# Designing a minibinder against PhnB

The starting design is a helical minibinder of 77 residues, and its target is the PhnB protein from Actinomycetes.

Target sequence: MNETATPSISPFLFCADVPASLDFAARAFGLAPDEPRPGPDGTVTHASARLGRHMVYFSAPHEDAMVPPKRLPALHALVMMYVADVDAVFEQARAAGATVEYPPTDMPYDRRECGVRDLDGHLWSIATPLPPGT

Starting design: SPTDAEVDEIERRMLRLFRAGSKNLAKVKALYDYTNKKYREAIAKGQSEKYKQALKDLLMIFGPSLARLQYRAAQAQ

Structure prediction before any mutation:
Amino acid sequence: MNETATPSISPFLFCADVPASLDFAARAFGLAPDEPRPGPDGTVTHASARLGRHMVYFSAPHEDAMVPPKRLPALHALVMMYVADVDAVFEQARAAGATVEYPPTDMPYDRRECGVRDLDGHLWSIATPLPPGT
Amino acid sequence: SPTDAEVDEIERRMLRLFRAGSKNLAKVKALYDYTNKKYREAIAKGQSEKYKQALKDLLMIFGPSLARLQYRAAQAQ
Repeated sequence: MNETATPSISPFLFCADVPASLDFAARAFGLAPDEPRPGPDGTVTHASARLGRHMVYFSAPHEDAMVPPKRLPALHALVMMYVADVDAVFEQARAAGATVEYPPTDMPYDRRECGVRDLDGHLWSIATPLPPGT
Repeated sequence: SPTDAEVDEIERRMLRLFRAGSKNLAKVKALYDYTNKKYREAIAKGQSEKYKQALKDLLMIFGPSLARLQYRAAQAQ
């Protein structure tokens, strides 16, 4: 059994409306949704999507200590996502309704990067690598 | 070391400018550009990997904040 043979880290994002967050992530970021599993009452409170082999989970809060970022007084965390074409993904995210924090910018740390907020206010830093030392 | 002290001073100055708020955008940009100049010089001179990485880390920490401030300023025009 080698289910833990390849280490990984996956964010779990608290979302007010998991089906909406899943649809948004697919439209905005091109994430590939996994098939959602409805709960006993037919609602979907947990879902996941992929960028290649990497997983992102979306989960409805189930206790008071779990809140979406819009309920926080300040930014708590962000998700860094590397993509082949940040300009294309940025425009997809805008069209899907993302809030722009900053547009694609060539950064001196070897990537072209933007920042957008999703439906619940999670900050996504999206980047395409640039050649080092140019 | 002198390079460690330099990096620490740049970081302290940057943090003070951000605490002063967005009204200091021009000063934040100037210090960021200075930091980038030092980084490019460090690459060209073949300075230590530790020093180059420390400068790159500062650019990575403060870059998104500067880009956001610049974008907001442009939206307000």

The binder's third helix lies across the target from Val100 to Arg111, while its second helix meets the target's loop at Pro108. All structures and binding effects here are predictions, and experiments might disagree. Each mutant is built on, and compared with, the best design so far, called the parent.

## 1. P64Q+Y71I

Does P64Q+Y71I weaken predicted binding? Yes, it does. In the parent's third helix, Pro64 rests on target Tyr102, and Tyr71 covers target Val100, Tyr102 and Pro103. The mutant has no reliable placement on the target. Polar glutamine may suit the aromatic surface poorly, or isoleucine may cover too little of it.

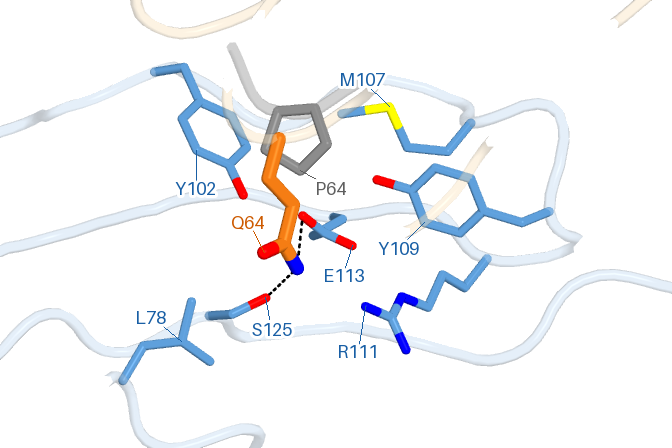
P64Q near target Tyr102 and Met107, with the old side chain gray, the new one orange and target residues blue. Only one of the repeated predictions is pictured each time, with dashes for its possible hydrogen bonds; a bond that most other predictions lack is treated as absent in the text.

## 2. T35V

Is modelled binding diminished in the T35V mutant? No, it is about the same, and the parent stays. Valine replaces a hydroxyl with a methyl in the second helix, and neither residue keeps a contact with the target.

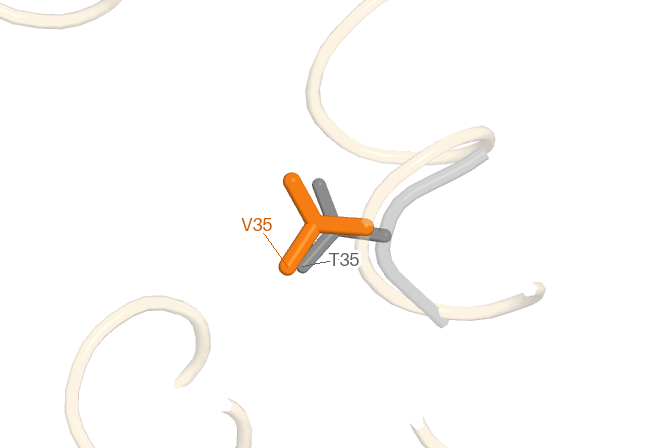
T35V, with no target residue near enough to draw.

## 3. Y39M+R40F+R68Y

Is Y39M+R40F+R68Y predicted to bind more strongly? No, more weakly, and its position becomes uncertain. The parent's second-helix Tyr39 and Arg40 only graze the target around Pro108, while its Arg68 lies against target Glu101. Losing a positive charge beside that acid is one plausible cost.

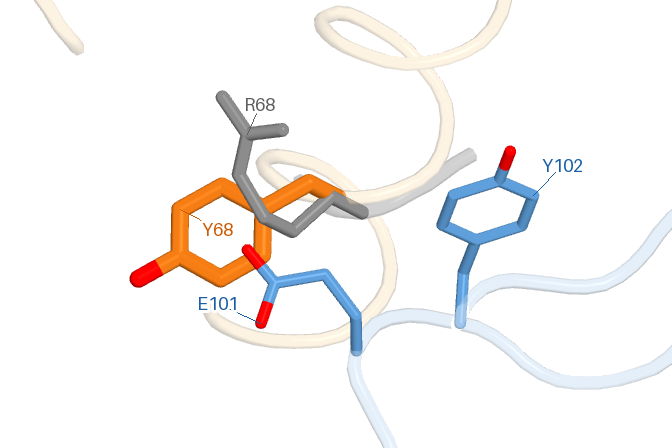
R68Y beside target Glu101 and Tyr102.

## 4. N36Y

Is N36Y likely to harm binding? Yes, the prediction is weaker. Binder Asn36 sits against target Pro108, but with tyrosine there no dependable complex emerges. Aromatic rings often stack well on proline, so this one may simply lack room.

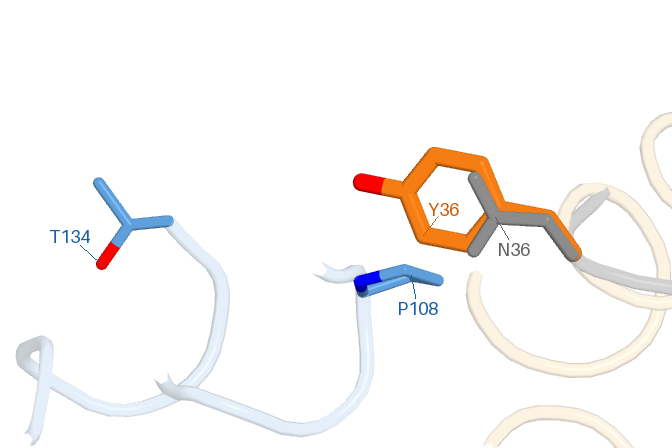
N36Y near target Pro108 and Thr134.

## 5. N36F+G63E+Y71M

Does N36F+G63E+Y71M weaken predicted binding? Yes, and the docking becomes unclear. The binder again gains a ring at position 36 and loses one at 71. Its third-helix Gly63, which skims target Met107 and Tyr109, also acquires a charged side chain. Any of these could disturb the fit.

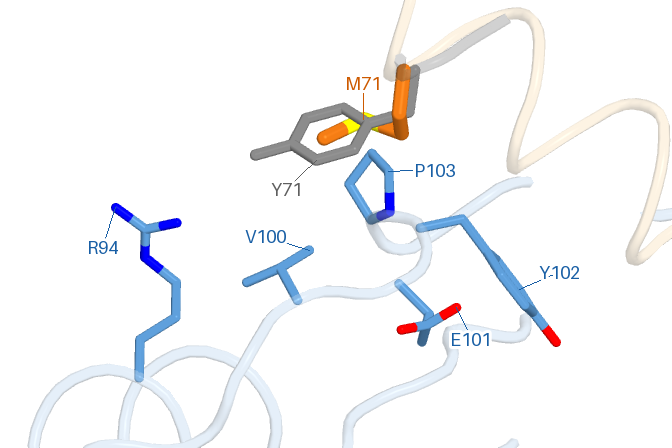
Y71M, overlaid on the parent's pose, near target Val100, Tyr102 and Pro103.

## 6. R68L

Is modelled binding diminished in the R68L mutant? Yes, it is. Binder Arg68 contacts target Glu101, whereas the leucine mutant finds no convincing position. Leucine and the earlier tyrosine both lack a positive charge, suggesting that the glutamate favors a basic partner.

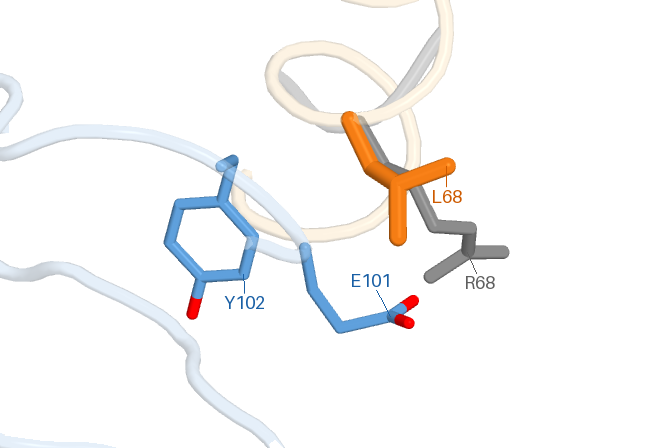
R68L, overlaid on the parent's pose, beside target Glu101 and Tyr102.

## 7. K56G+G63M

Is K56G+G63M predicted to bind more strongly? No, it appears weaker, with no settled placement. In the parent's third helix, Lys56 leans on target Tyr109 and forms a salt bridge with target Asp110. Glycine can do neither and may loosen the helix, while methionine may crowd position 63.

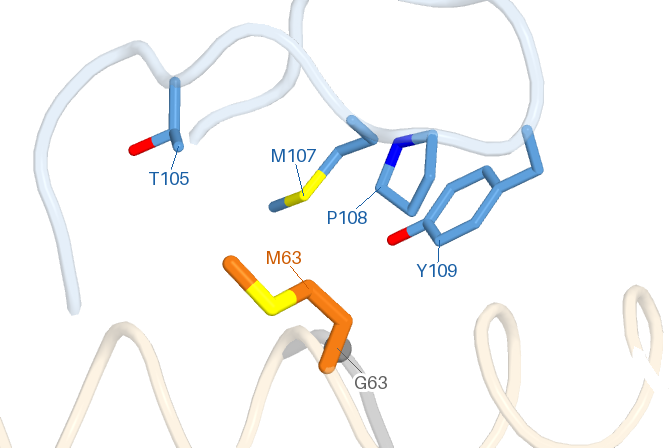
G63M near target Met107 and Tyr109.

## 8. L59Y+Y71F

Is L59Y+Y71F likely to harm binding? Yes, it probably does, and the modelled complex is unreliable. The parent's third-helix Leu59 nestles against target Pro108, where tyrosine may be too bulky. Binder position 71 keeps its ring but loses its hydroxyl, and the two effects cannot be separated.

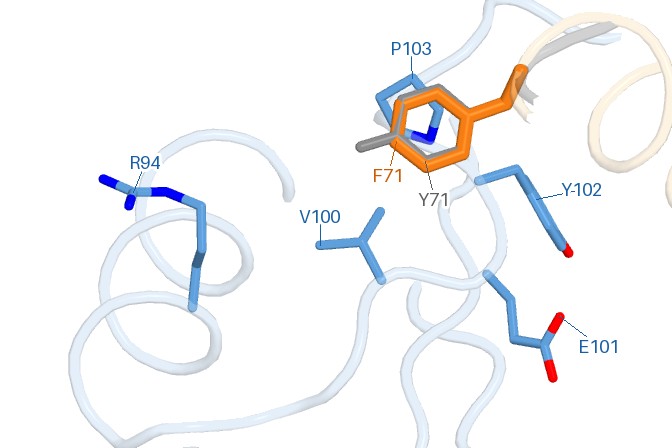
Y71F near target Val100, Tyr102 and Pro103.

## 9. K56R+P64F

Does K56R+P64F weaken predicted binding? Yes, leaving the binder's position in doubt. Arginine preserves the charge that faces target Asp110, so suspicion falls more on phenylalanine, which is much larger than the proline resting on target Tyr102. Neither change is tested alone.

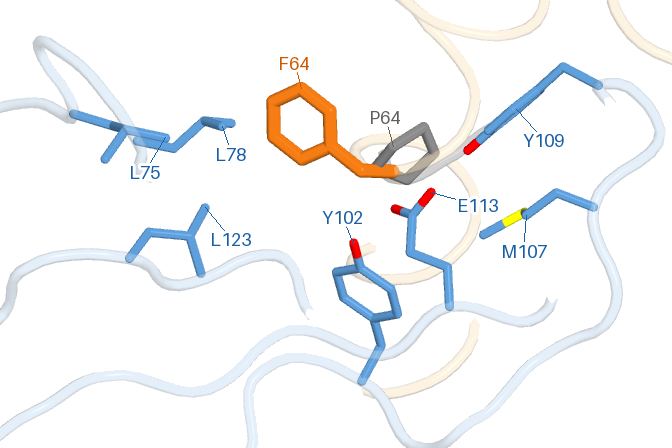
P64F near target Tyr102, Met107 and Tyr109.

## 10. R40L+P64L+A67S

Is modelled binding diminished in the R40L+P64L+A67S mutant? Yes, and no clear arrangement emerges. Binder Pro64 and Ala67 both present compact, nonpolar surfaces to target Tyr102, which added bulk or a hydroxyl could spoil. Leucine at 40 also removes a hydrogen-bond donor near the target's loop.

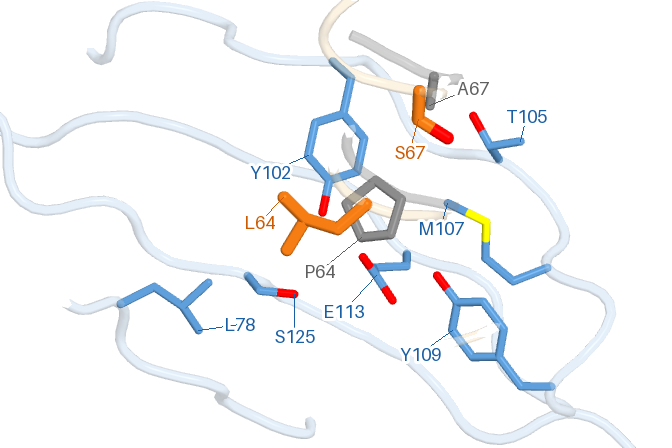
P64L and A67S near target Tyr102, Thr105 and Met107.

## 11. Y32D+K56Y+M60Y

Is Y32D+K56Y+M60Y predicted to bind more strongly? No, more weakly, without a trustworthy placement. The parent's second-helix Tyr32 lies on target Pro108, and its Met60 meets target Tyr109 and Arg111. Aspartate offers proline little to pack against, while the new tyrosines may crowd the loop and cannot reproduce Lys56's salt bridge.

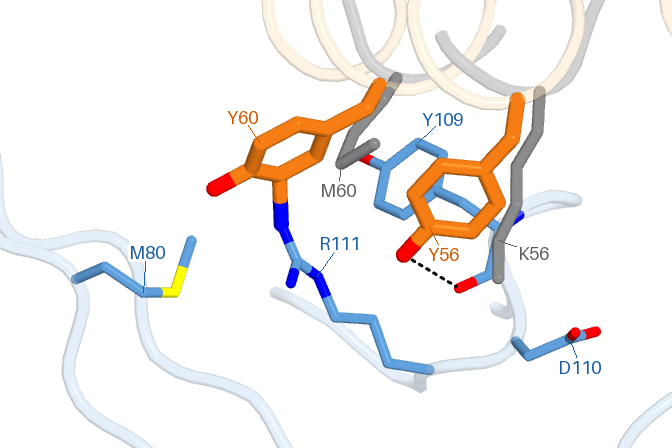
M60Y and K56Y near target Tyr109, Asp110 and Arg111.

## 12. S65A

Is S65A likely to harm binding? No, it is predicted to help, and this mutant becomes the parent. Neither serine nor alanine at binder position 65 holds a target contact. Alanine favors helices, so it may steady the third helix just after Pro64.

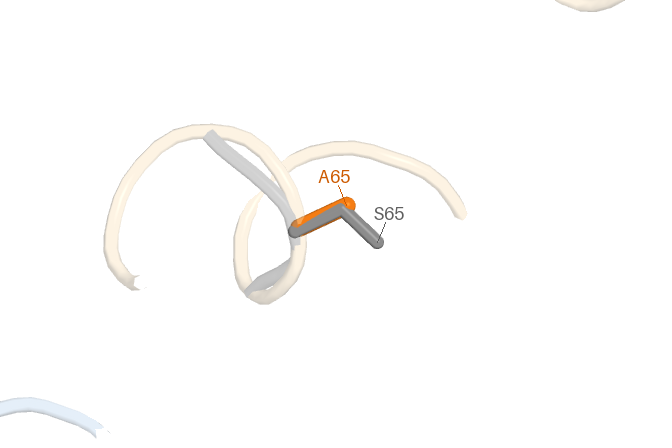
S65A, with no target residue close enough to show.

## 13. N36M+G63W

Does N36M+G63W weaken predicted binding? Yes, greatly, and the docking is uncertain. Both changes add bulk, at binder Asn36 against target Pro108 and at Gly63 beside target Met107 and Tyr109. Every larger residue tried at either position accompanies a loss, consistent with tight spaces.

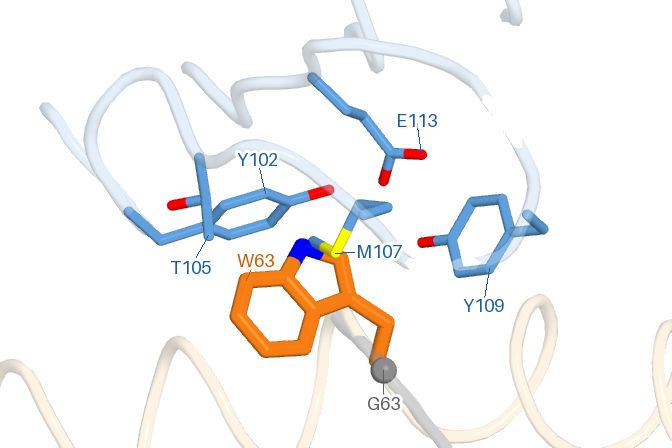
G63W, overlaid on the parent's pose, near target Tyr102, Met107 and Tyr109.

## 14. Y39F+R40E+P64T

Is modelled binding diminished in the Y39F+R40E+P64T mutant? Yes, sharply, with no dependable placement. In this parent, Tyr39 only brushes target Pro108, but Arg40 hydrogen-bonds to that residue's backbone. Glutamate cannot donate such a bond, and threonine may not match Pro64's fit on target Tyr102.

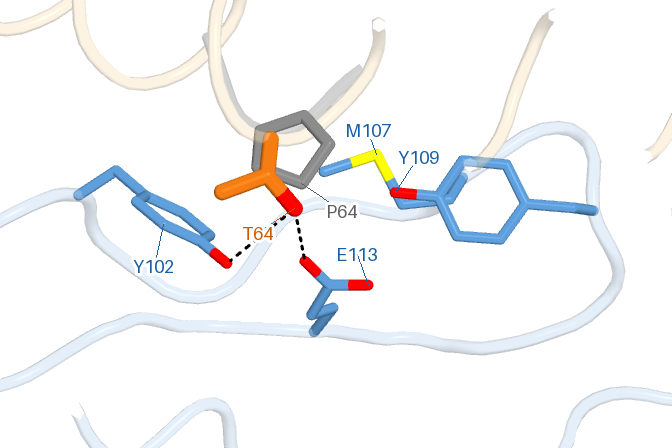
P64T near target Tyr102, Met107 and Tyr109.

## 15. Y39E+Y71V

Is Y39E+Y71V predicted to bind more strongly? No, far more weakly, and where it sits is unclear. Valine is probably too small to span target Val100, Tyr102 and Pro103 as binder Tyr71 does. Glutamate at 39 may also be unwelcome near the target's Asp110.

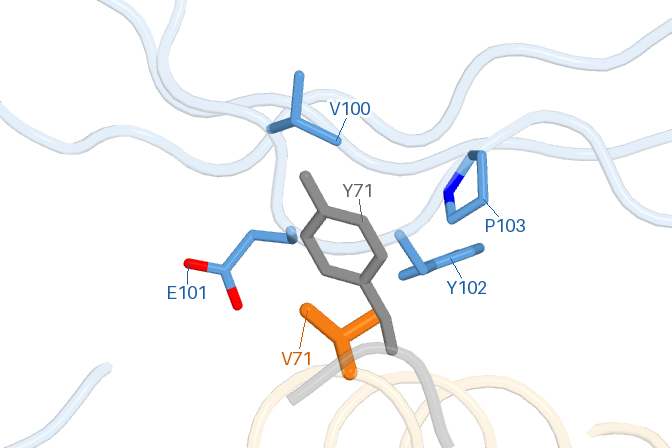
Y71V near target Val100, Tyr102 and Pro103.

## 16. M14Q+K38E

Is M14Q+K38E likely to harm binding? No, it is likely beneficial, and both changes carry forward. Binder positions 14 and 38, in the first and second helices, lack steady target contacts before and after. However, binder Pro64 now also touches target Met107, hinting at an indirect shift in fit.

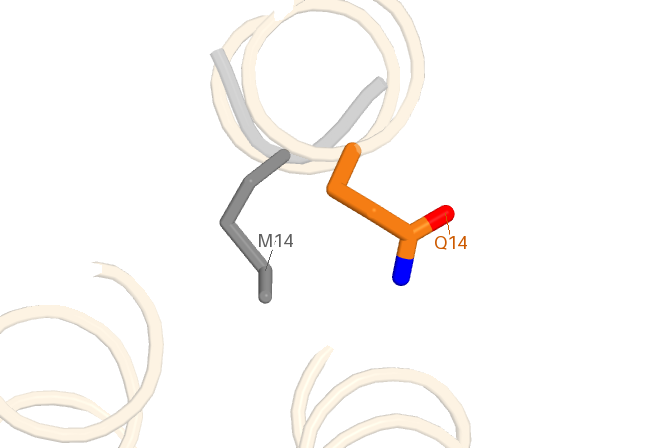
M14Q, with no target residue in drawing range.

## 17. Y32F+T35V+D57N

Does Y32F+T35V+D57N weaken predicted binding? No, it strengthens it, and all three changes are kept. Binder Phe32 lies on target Pro108 as tyrosine did, while positions 35 and 57 remain without steady contacts. T35V alone made little difference in the starting design, and the contacts do not explain this gain.

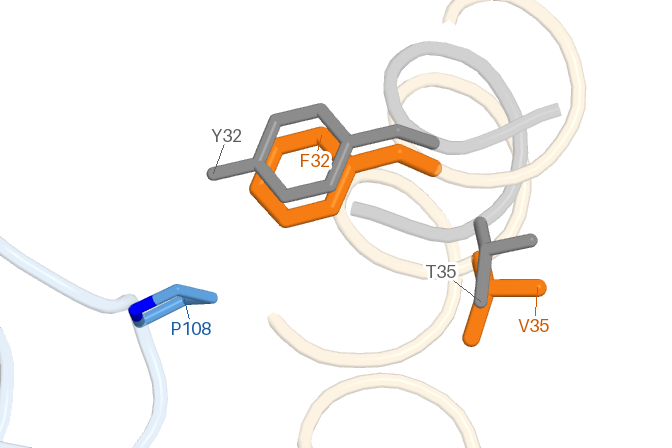
Y32F and T35V, with target Pro108.

## What this target wants from a binder

The best design carries M14Q+Y32F+T35V+K38E+D57N+S65A. It is predicted to bind far better than the start, with a confidently modelled interface.

Final design: SPTDAEVDEIERRQLRLFRAGSKNLAKVKALFDYVNKEYREAIAKGQSEKYKQALKNLLMIFGPALARLQYRAAQAQ

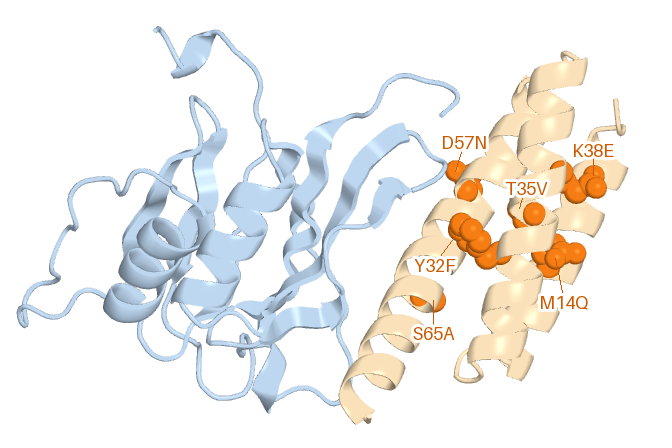
The final complex, with the target pale blue, the binder pale orange and side chains that differ from the start as orange spheres.

Around target Pro108, the predictions favor an aromatic ring at binder position 32, compact Asn36, nonpolar Leu59 and a backbone hydrogen bond from Arg40. Binder Lys56, Leu59 and Met60 supply aliphatic packing against target Tyr109, although Lys56's starting salt bridge is absent from the final model.

Around target Tyr102, they favor small, nonpolar Pro64 and Ala67 on the binder, with the broad ring of Tyr71 also covering target Val100 and Pro103. Target Glu101 appears to want positive charge, and forms salt bridges with binder Arg68 and Arg72.

The predictions argue against enlarging binder position 36 or removing the charge at 68, each tested alone. Adding bulk at 63 and replacing Pro64 or Tyr71 also fare poorly, though only in combination with other changes. The predicted gains come from preserving the contacting side chains, apart from the conservative Y32F, and adjusting positions that have no steady contact with the target.